# Fitting a minibinder to a Rap1a immunity protein

A tryptophan, its broad ring flanked by valine, glycine and isoleucine, marks one helix of this site. The target is a bacterial Rap1a immunity protein domain-containing protein, and its partner is a helical minibinder of 94 residues. Every structure and outcome here is a model's prediction, and none comes from an experiment.

Target sequence: MKRTFLLTIAFLLPFLPLSGQCRAEMWVYGIGTISCEKLIQSVDTGVPGPELNLIVLSWVQGYVSAMSGWIEPMDKTSSNEITYSLDKYCRGNPSETIQVAADNIVGQLWIDNQKRNKP

Starting binder: SEEEEVRRLVEEALDYLERYAPDPEDVEAAREAFEEVEADGGLTPEAAIEVLDVFSSRLLRLAGKTSSGEVRKRALMAAFPLMYTKEEIEELLE

In silico complex, binder last:
């Protein structure tokens, strides 16, 4: 009976917060490496259409979310605003990657915050 | 004057670029680009916007290519003020 108590304590240890180092190295994986042209062709032709469009949007949303903790301060945004900004940027810059488009969106949110906080 | 305001905004942008750009050659290239524009007909809003767009785009591309988190952050910190200055100059054309 007393040895059962020690096993219970071991199950609680995983809930302690882990102290971690800030990562100095960044890598871009997945759909962020494709060209804006591929996204725009998918949007305009419907091939592959919704599957690709949603994957790209979700990737960009995750990217912007992660960057909001790293590039501070940034304005809040919405899924609809990200979709609009991504489409607009990619139509003007078809040779750029999705990752570059996402950085442009982050930059715009930073600019919007700077303008709001000007005296 | 409009040219004086554009020059002021460009100098502010170059200050950010000097502080944050990962590569000092990009700072020198940007200064040379603005000097060439000014010598070729004056520092108009349209010409300044073009140079700012070229260099902010280069910095965003660098941020996308590098495996260094520090270089990436510095490239973005340099690119975003250039993009902001571009927007401020665009407002002069309204």
């Amino acid at each position: 009976m007393k040895r059962t108590f020690l096993l219970t304590i071991a199950f609680l240890l995983p809930f302690l917060p882990l102290s971690g180092q800030c990562r100095a190295e960044m890598w871009v994986y997945g759909i962020g490496t494709i060209s804006c042209e591929k996204l725009i062709q998918s949007v305009d032709t419907g091939v592959p259409g919704p599957e690709l469009n949603l994957i790209v949007l979700s990737w960009v949303q995750g990217y912007v979310s992660a960057m909001s903790g790293w590039i501070e301060p940034m304005d809040k945004t919405s899924s609809n605003e990200i979709t609009y900004s991504l489409d607009k940027y990619c139509r003007g810059n078809p040779s750029e990657t999705i990752q570059v488009a996402a950085d442009n969106i982050v930059g715009q949110l930073w600019i919007d915050n700077q303008k709001r906080n000007k005296p | 004057s409009e040219e004086e305001e554009v020059r002021r905004l460009v100098e502010e942008a170059l200050d950010y670029l000097e502080r944050y750009a990962p590569d000092p050659e990009d700072v020198e290239a940007a200064r040379e680009a603005f000097e060439e524009v000014e010598a070729d007909g004056g520092l108009t809003p349209e010409a300044a916007i073009e140079v700012l767009d070229v260099f902010s785009s280069r910095l965003l591309r660098l941020a996308g290519k590098t495996s260094s988190g520090e270089v990436r952050k510095r490239a973005l910190m340099a690119a975003f003020p250039l993009m902001y200055t571009k927007e401020e100059i665009e407002e002069l054309l309204e």

That tryptophan is target W110, which meets the binder's fourth helix. Below, target residues are always called out as such, and all others are the binder's. Each trial edits the incumbent, the best design so far.

## Trial 1: What do G69L and E87Q do?

Result: A predicted gain, and both edits carry forward. In helix 4, G69 only grazed the target, whereas leucine rests against target A24 and W70. Further along, Q87 trades glutamate's salt bridge with target K115 for a hydrogen bond, still bonding to target Q108 and leaning on target I111. Added nonpolar contact may help, but neither edit is tested alone.

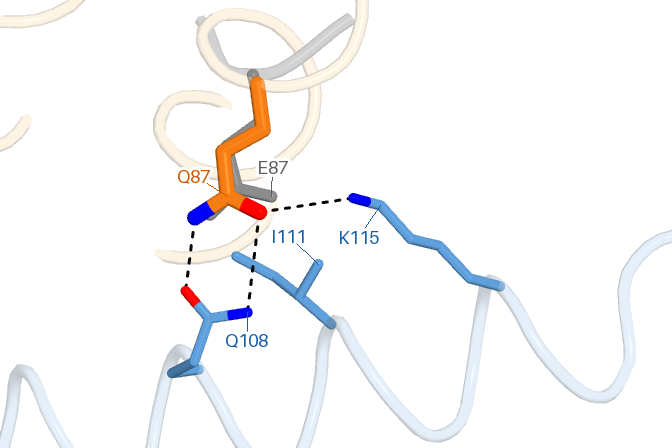
E87Q beside target Q108, I111 and K115, with the old side chain gray, the new one orange and target residues blue. Throughout, dashed lines are the polar contacts of just the one model drawn; the text goes by what most predictions agree on, which may be fewer bonds.

## Trial 2: How do L60N and F80Q fare?

Result: A large predicted loss, so the incumbent stays. L60 in helix 3 lay against target N104, and F80 in helix 4 nestled among target I71, V106, G107 and W110. The variant cannot be placed reliably. Polar amides are probably poor substitutes for these greasy side chains.

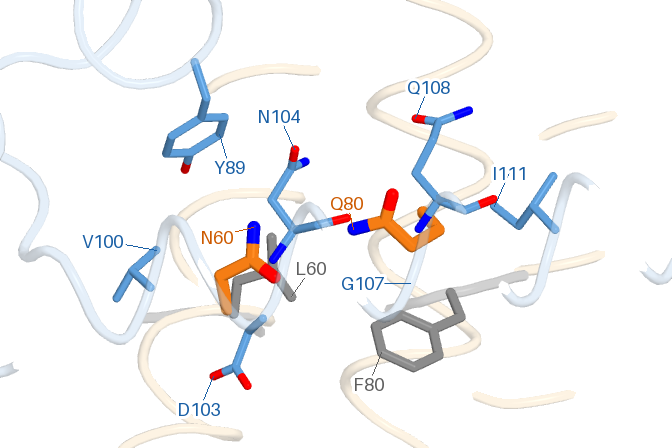
F80Q and L60N, with target V100, D103, N104 and G107.

## Trial 3: What about F80L with M83R?

Result: The pair is predicted to weaken binding greatly. Leucine keeps position 80 nonpolar but lacks the ring, while arginine brings charge to where M83, a turn along, met target N104, G107 and I111. No dependable complex emerges, and either edit could be responsible.

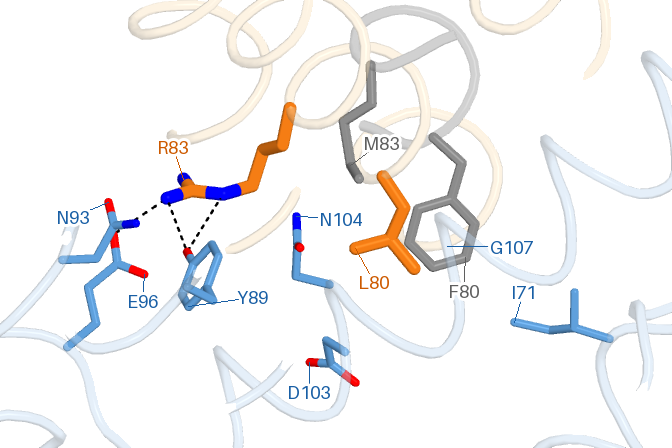
F80L and M83R, with target I71, D103, N104 and G107.

## Trial 4: What follows from A63L and Q87I?

Result: The predicted loss is large. A63 in helix 3 only skimmed target Q99 and D103, and leucine may not fit there. Isoleucine cannot make Q87's side-chain hydrogen bonds to target Q108 and K115. Both explanations are tentative, since the variant's placement is uncertain.

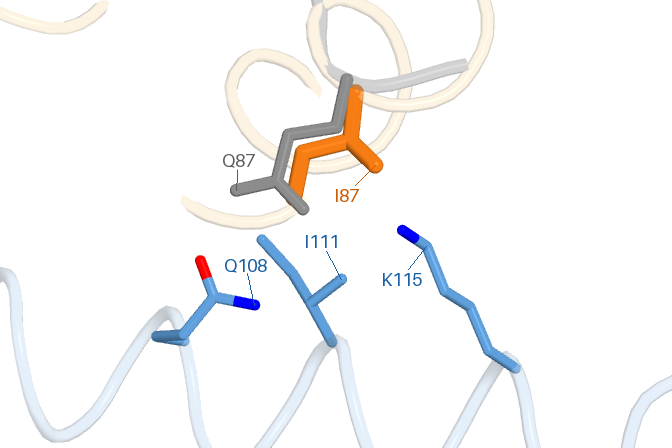
Q87I laid onto the earlier pose, beside target Q108, I111 and K115.

## Trial 5: Where do G64T and F80Y lead?

Result: Predicted binding is about the same, and neither edit is kept. Tyrosine retains the contacts of F80 and adds a hydrogen bond to the backbone of target D103. T64 in helix 3 settles against target V100, and M77 reaches target I71. However, L60 leaves target N104 and L69 leaves target A24, perhaps offsetting those additions.

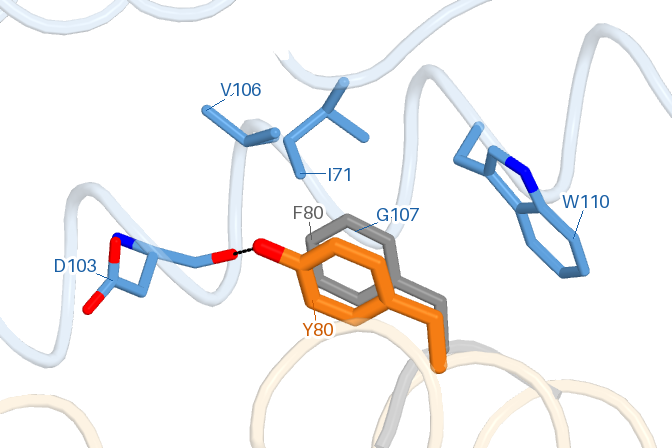
F80Y among target I71, D103, V106, G107 and W110.

## Trial 6: What happens with R61M and F80E?

Result: These edits are predicted to weaken binding sharply. Methionine cannot form the salt bridge from R61, in helix 3, to target E96. Glutamate offers a charge to the nonpolar patch around target W110, where shedding water is probably costly. No reliable bound structure is available to check this.

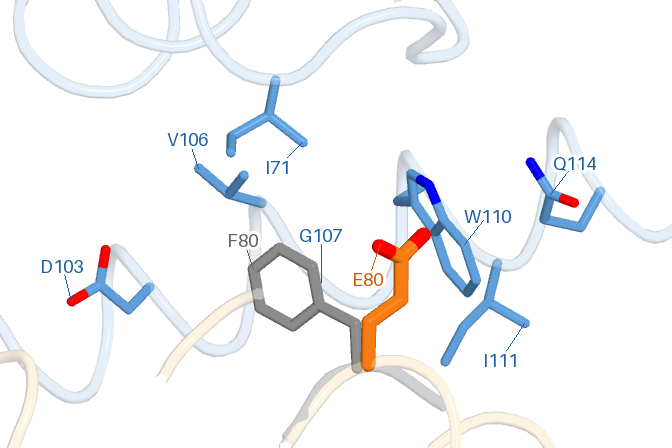
F80E laid onto the earlier pose, near target I71, V106 and W110.

## Trial 7: How do E70R and E91D compare?

Result: Little predicted change, so the incumbent stands. At opposite ends of helix 4, R70 gives up E70's salt bridge to target R23, and the shorter D91 scarcely reaches target K115, E91's partner. Neither bridge appears essential in this design.

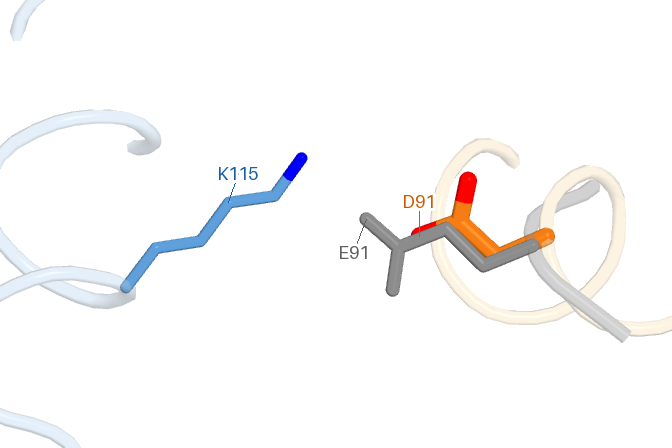
E91D beside target K115.

## Trial 8: What comes of L60H, L76S and Y84V?

Result: A large predicted loss. L60 touched target N104, while in helix 4, L76 rested on target D103 and Y84 spanned target W110, I111, Q114 and K115. More polar or smaller replacements plausibly erode this packing, though the variant finds no convincing position on the target.

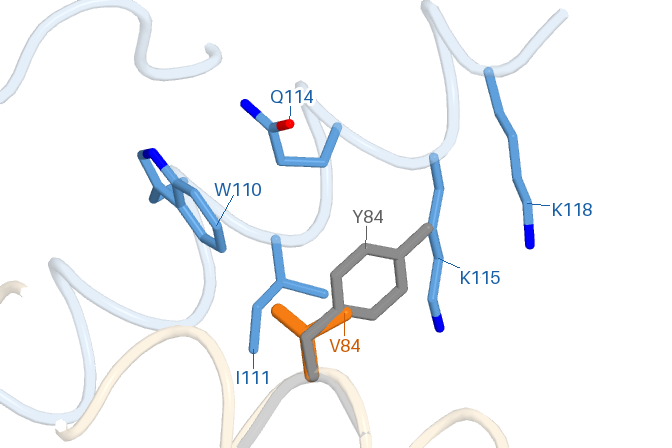
Y84V laid onto the earlier pose, near target W110, I111, Q114 and K115.

## Trial 9: What do R61H, S68Q and F80R do?

Result: Together they are predicted to weaken binding greatly. R61 paired with target E96, while the loop residue S68 had no lasting contact. Arginine at 80 brings charge to the phenyl ring's nonpolar seat, a plausible cause, although the new arrangement is too uncertain to read.

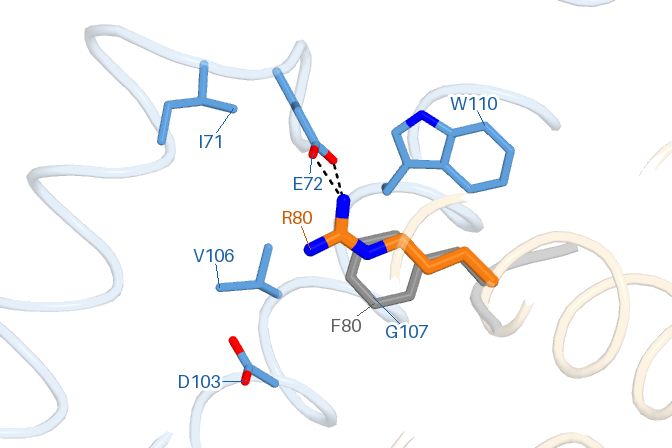
F80R with target I71, D103, V106 and W110.

## Trial 10: What about Y16F, V37I and R61K?

Result: The trio is predicted to strengthen binding and joins the incumbent. Positions 16 and 37, in helices 1 and 2, make no stable target contact before or after. K61 drops the salt bridge to target E96, while M77 in helix 4 now meets target I71 and W110. Repacking within the binder might contribute, but contacts at the edited positions do not explain the gain.

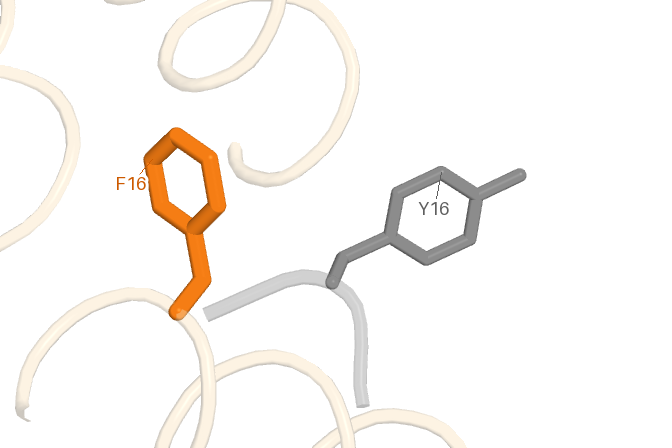
Y16F, with the old binder laid onto the new pose and no target residue close enough to draw.

## Trial 11: How do T66G and L76A fare?

Result: They bring a large predicted loss. T66 had no persistent target contact, but glycine could loosen its loop. Alanine removes most of the side chain that L76 pressed against target D103, possibly leaving a gap. The variant has no trustworthy placement to distinguish these ideas.

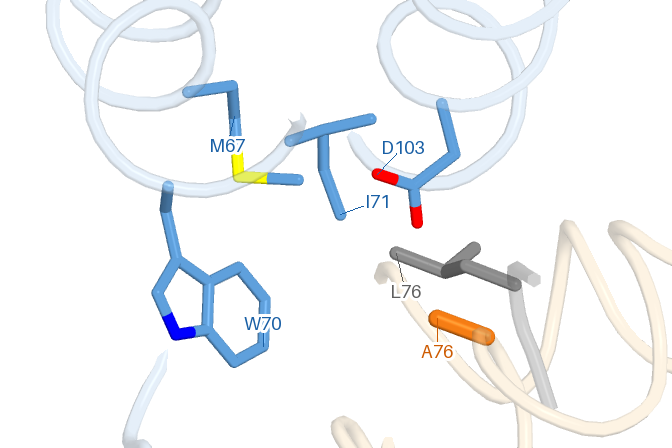
L76A laid onto the earlier pose, near target M67, W70, I71 and D103.

## Trial 12: Where do G64S and P81K lead?

Result: To a predicted gain and a new incumbent. Serine lightly touches target V100 as well as target Q99, which glycine already brushed, and L60 gains contact with target V100. K81 touches target W110 less than proline did. Removing a proline may steady helix 4, though that edit is not isolated.

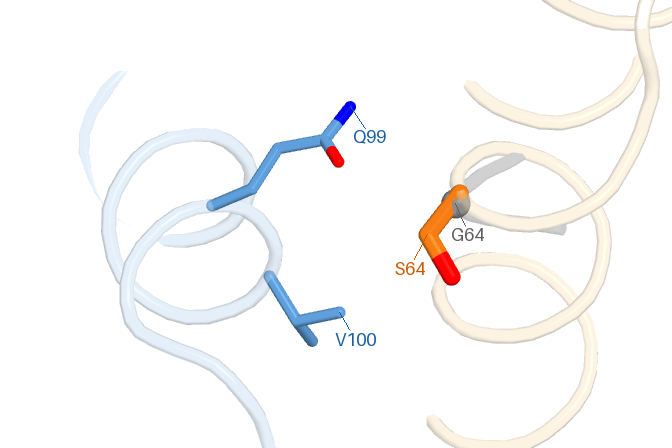
G64S beside target Q99 and V100.

## Trial 13: What happens with S64E and K73L?

Result: A predicted loss. E64 hydrogen-bonds to target T97 and rests on target V100, and K61 pairs with target E96. In helix 4, L73 still touches target W70 but loses lysine's hydrogen bond to that residue's backbone and its contact with target I71. L60 also leaves target V100 and N104, and R72 leaves target W70. These losses seem to outweigh the additions.

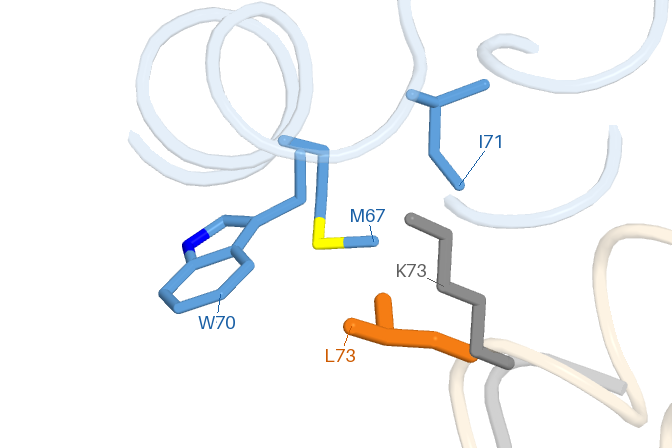
K73L near target M67, W70 and I71.

## Trial 14: What follows from L60W, S68F and K73W?

Result: Binding is predicted to weaken sharply. L60 fitted against target V100 and N104, S68 grazed target A24, and K73 held target W70 and I71. Three bulky rings may crowd these places, but no credible complex shows how.

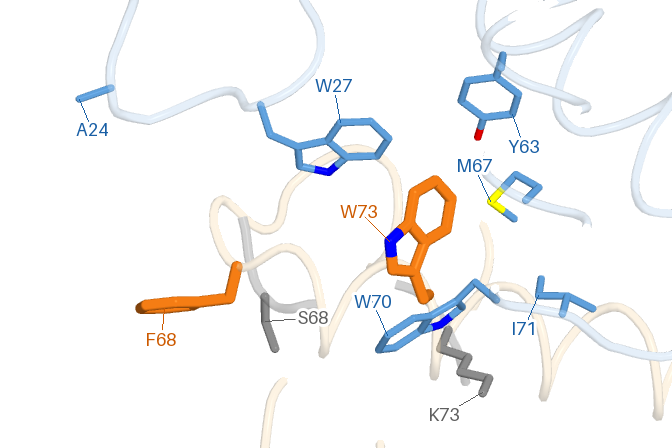
K73W and S68F, with target A24, W27, W70 and I71.

## Trial 15: What does K73L do alongside E91A?

Result: The predicted loss is large. L73 again forfeits the backbone bond to target W70, and alanine abandons the salt bridge to target K115. L60 and R72 lose their packing against target N104 and W70, respectively. Since aspartate was tolerated at 91, negative charge there may help even without a close bridge.

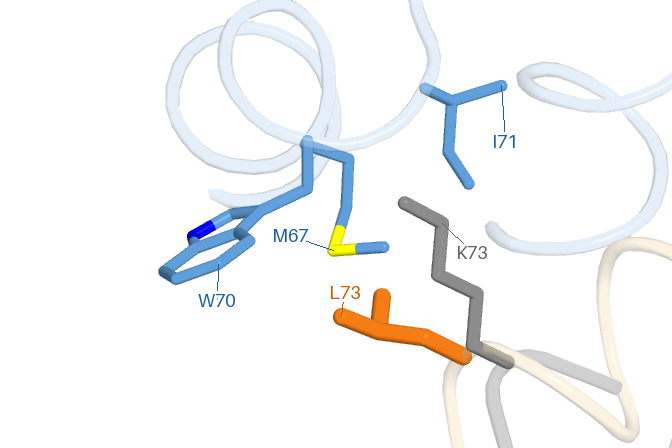
K73L beside target M67, W70 and I71.

## Trial 16: What comes of S67M, S68V and K73W?

Result: A large predicted loss. In the loop, M67 lies on target W27, replacing S67's backbone hydrogen bond with target M26, and position 68 still just brushes target A24. W73 keeps contact with target W70 and I71 but lacks lysine's hydrogen bond. L69 and R72 slip off target W70, and M77 off target I71, suggesting that bulk disturbs the fit.

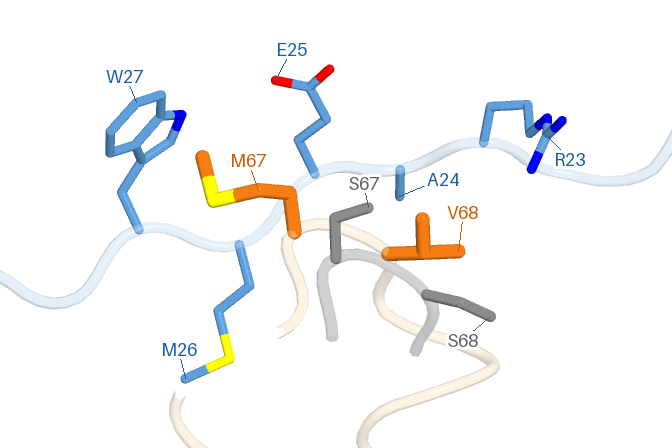
S67M and S68V alongside target R23 through W27.

## Trial 17: How do L60N, R72Q and F80H compare?

Result: They are predicted to weaken binding greatly. R72 in helix 4 lay against target M26 and W70, hydrogen-bonded to target Y63 and formed a salt bridge with target D103. Glutamine lacks its reach and charge, while the other edits make two nonpolar contact residues more polar. With no reliable placement, their shares are unknown.

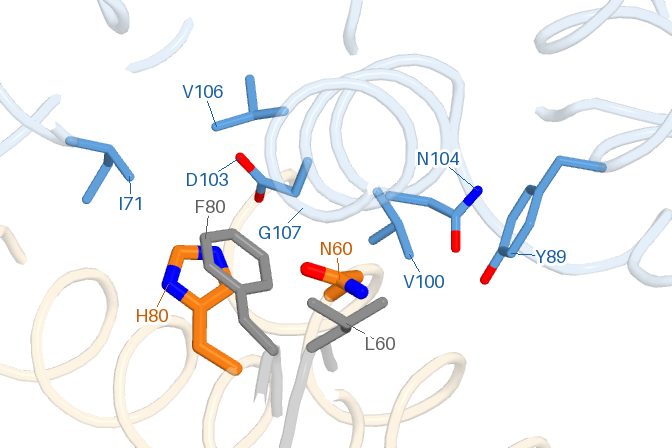
F80H and L60N laid onto the earlier pose, near target I71, V100, N104 and V106.

## Trial 18: What do L69V and E88Y do?

Result: A predicted loss, and the incumbent stays. V69 keeps target W70 but exchanges target M26 for target A24 and E25. Y88, late in helix 4, merely grazes target K118, where glutamate made a salt bridge. K61 pairs with target E96, but L60 leaves target V100 and N104. Lost charge pairing or shifted packing could be responsible.

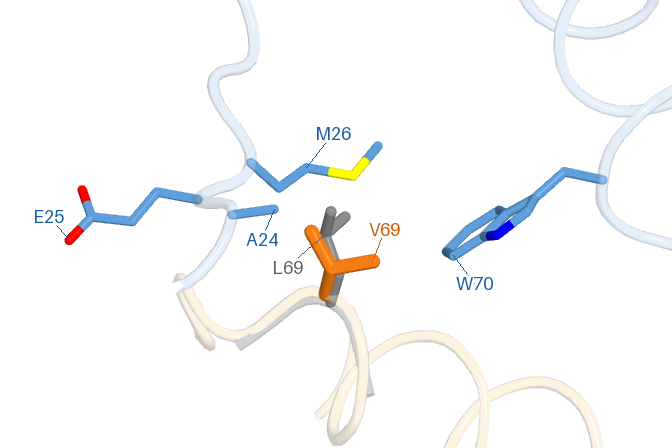
L69V with target A24, E25, M26 and W70.

## The resulting design

The best design comes from trial 12 and carries Y16F, V37I, R61K, G64S, G69L, P81K and E87Q. It shows a large predicted gain over the start, with a confidently modelled interface.

Final binder: SEEEEVRRLVEEALDFLERYAPDPEDVEAAREAFEEIEADGGLTPEAAIEVLDVFSSRLLKLASKTSSLEVRKRALMAAFKLMYTKQEIEELLE

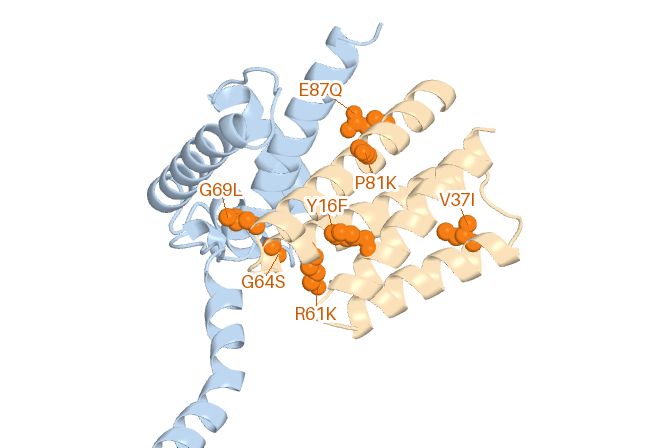
The whole final complex, with the target pale blue, the binder pale orange and side chains that differ from the start as orange spheres.

## What this target wants

The predictions favor an interface carried by helix 4, with a nonpolar middle and polar partners on either side. Because edits came in groups, each position's preference is an inference.

At the center, they favor phenylalanine at 80 against target I71, V106, G107 and W110, with tyrosine apparently tolerated. L76, M77, M83 and Y84 supply substantial side chains around it, supported by leucines at 60 and 69.

Near target W70, the favored design uses long, basic side chains: R72 to reach target Y63 and D103, and K73 to bond to the target backbone. At the other end, Q87 hydrogen-bonds to target Q108 and K115, while acidic residues at 88 and 91 face target K118 and K115. The bridge from position 61 to target E96 looks dispensable.

The predictions disfavor variants with charged or smaller side chains at 80, shortened ones at 76 or 84, polar residues or tryptophan at 60, or hydrophobic replacements for K73 and Q87.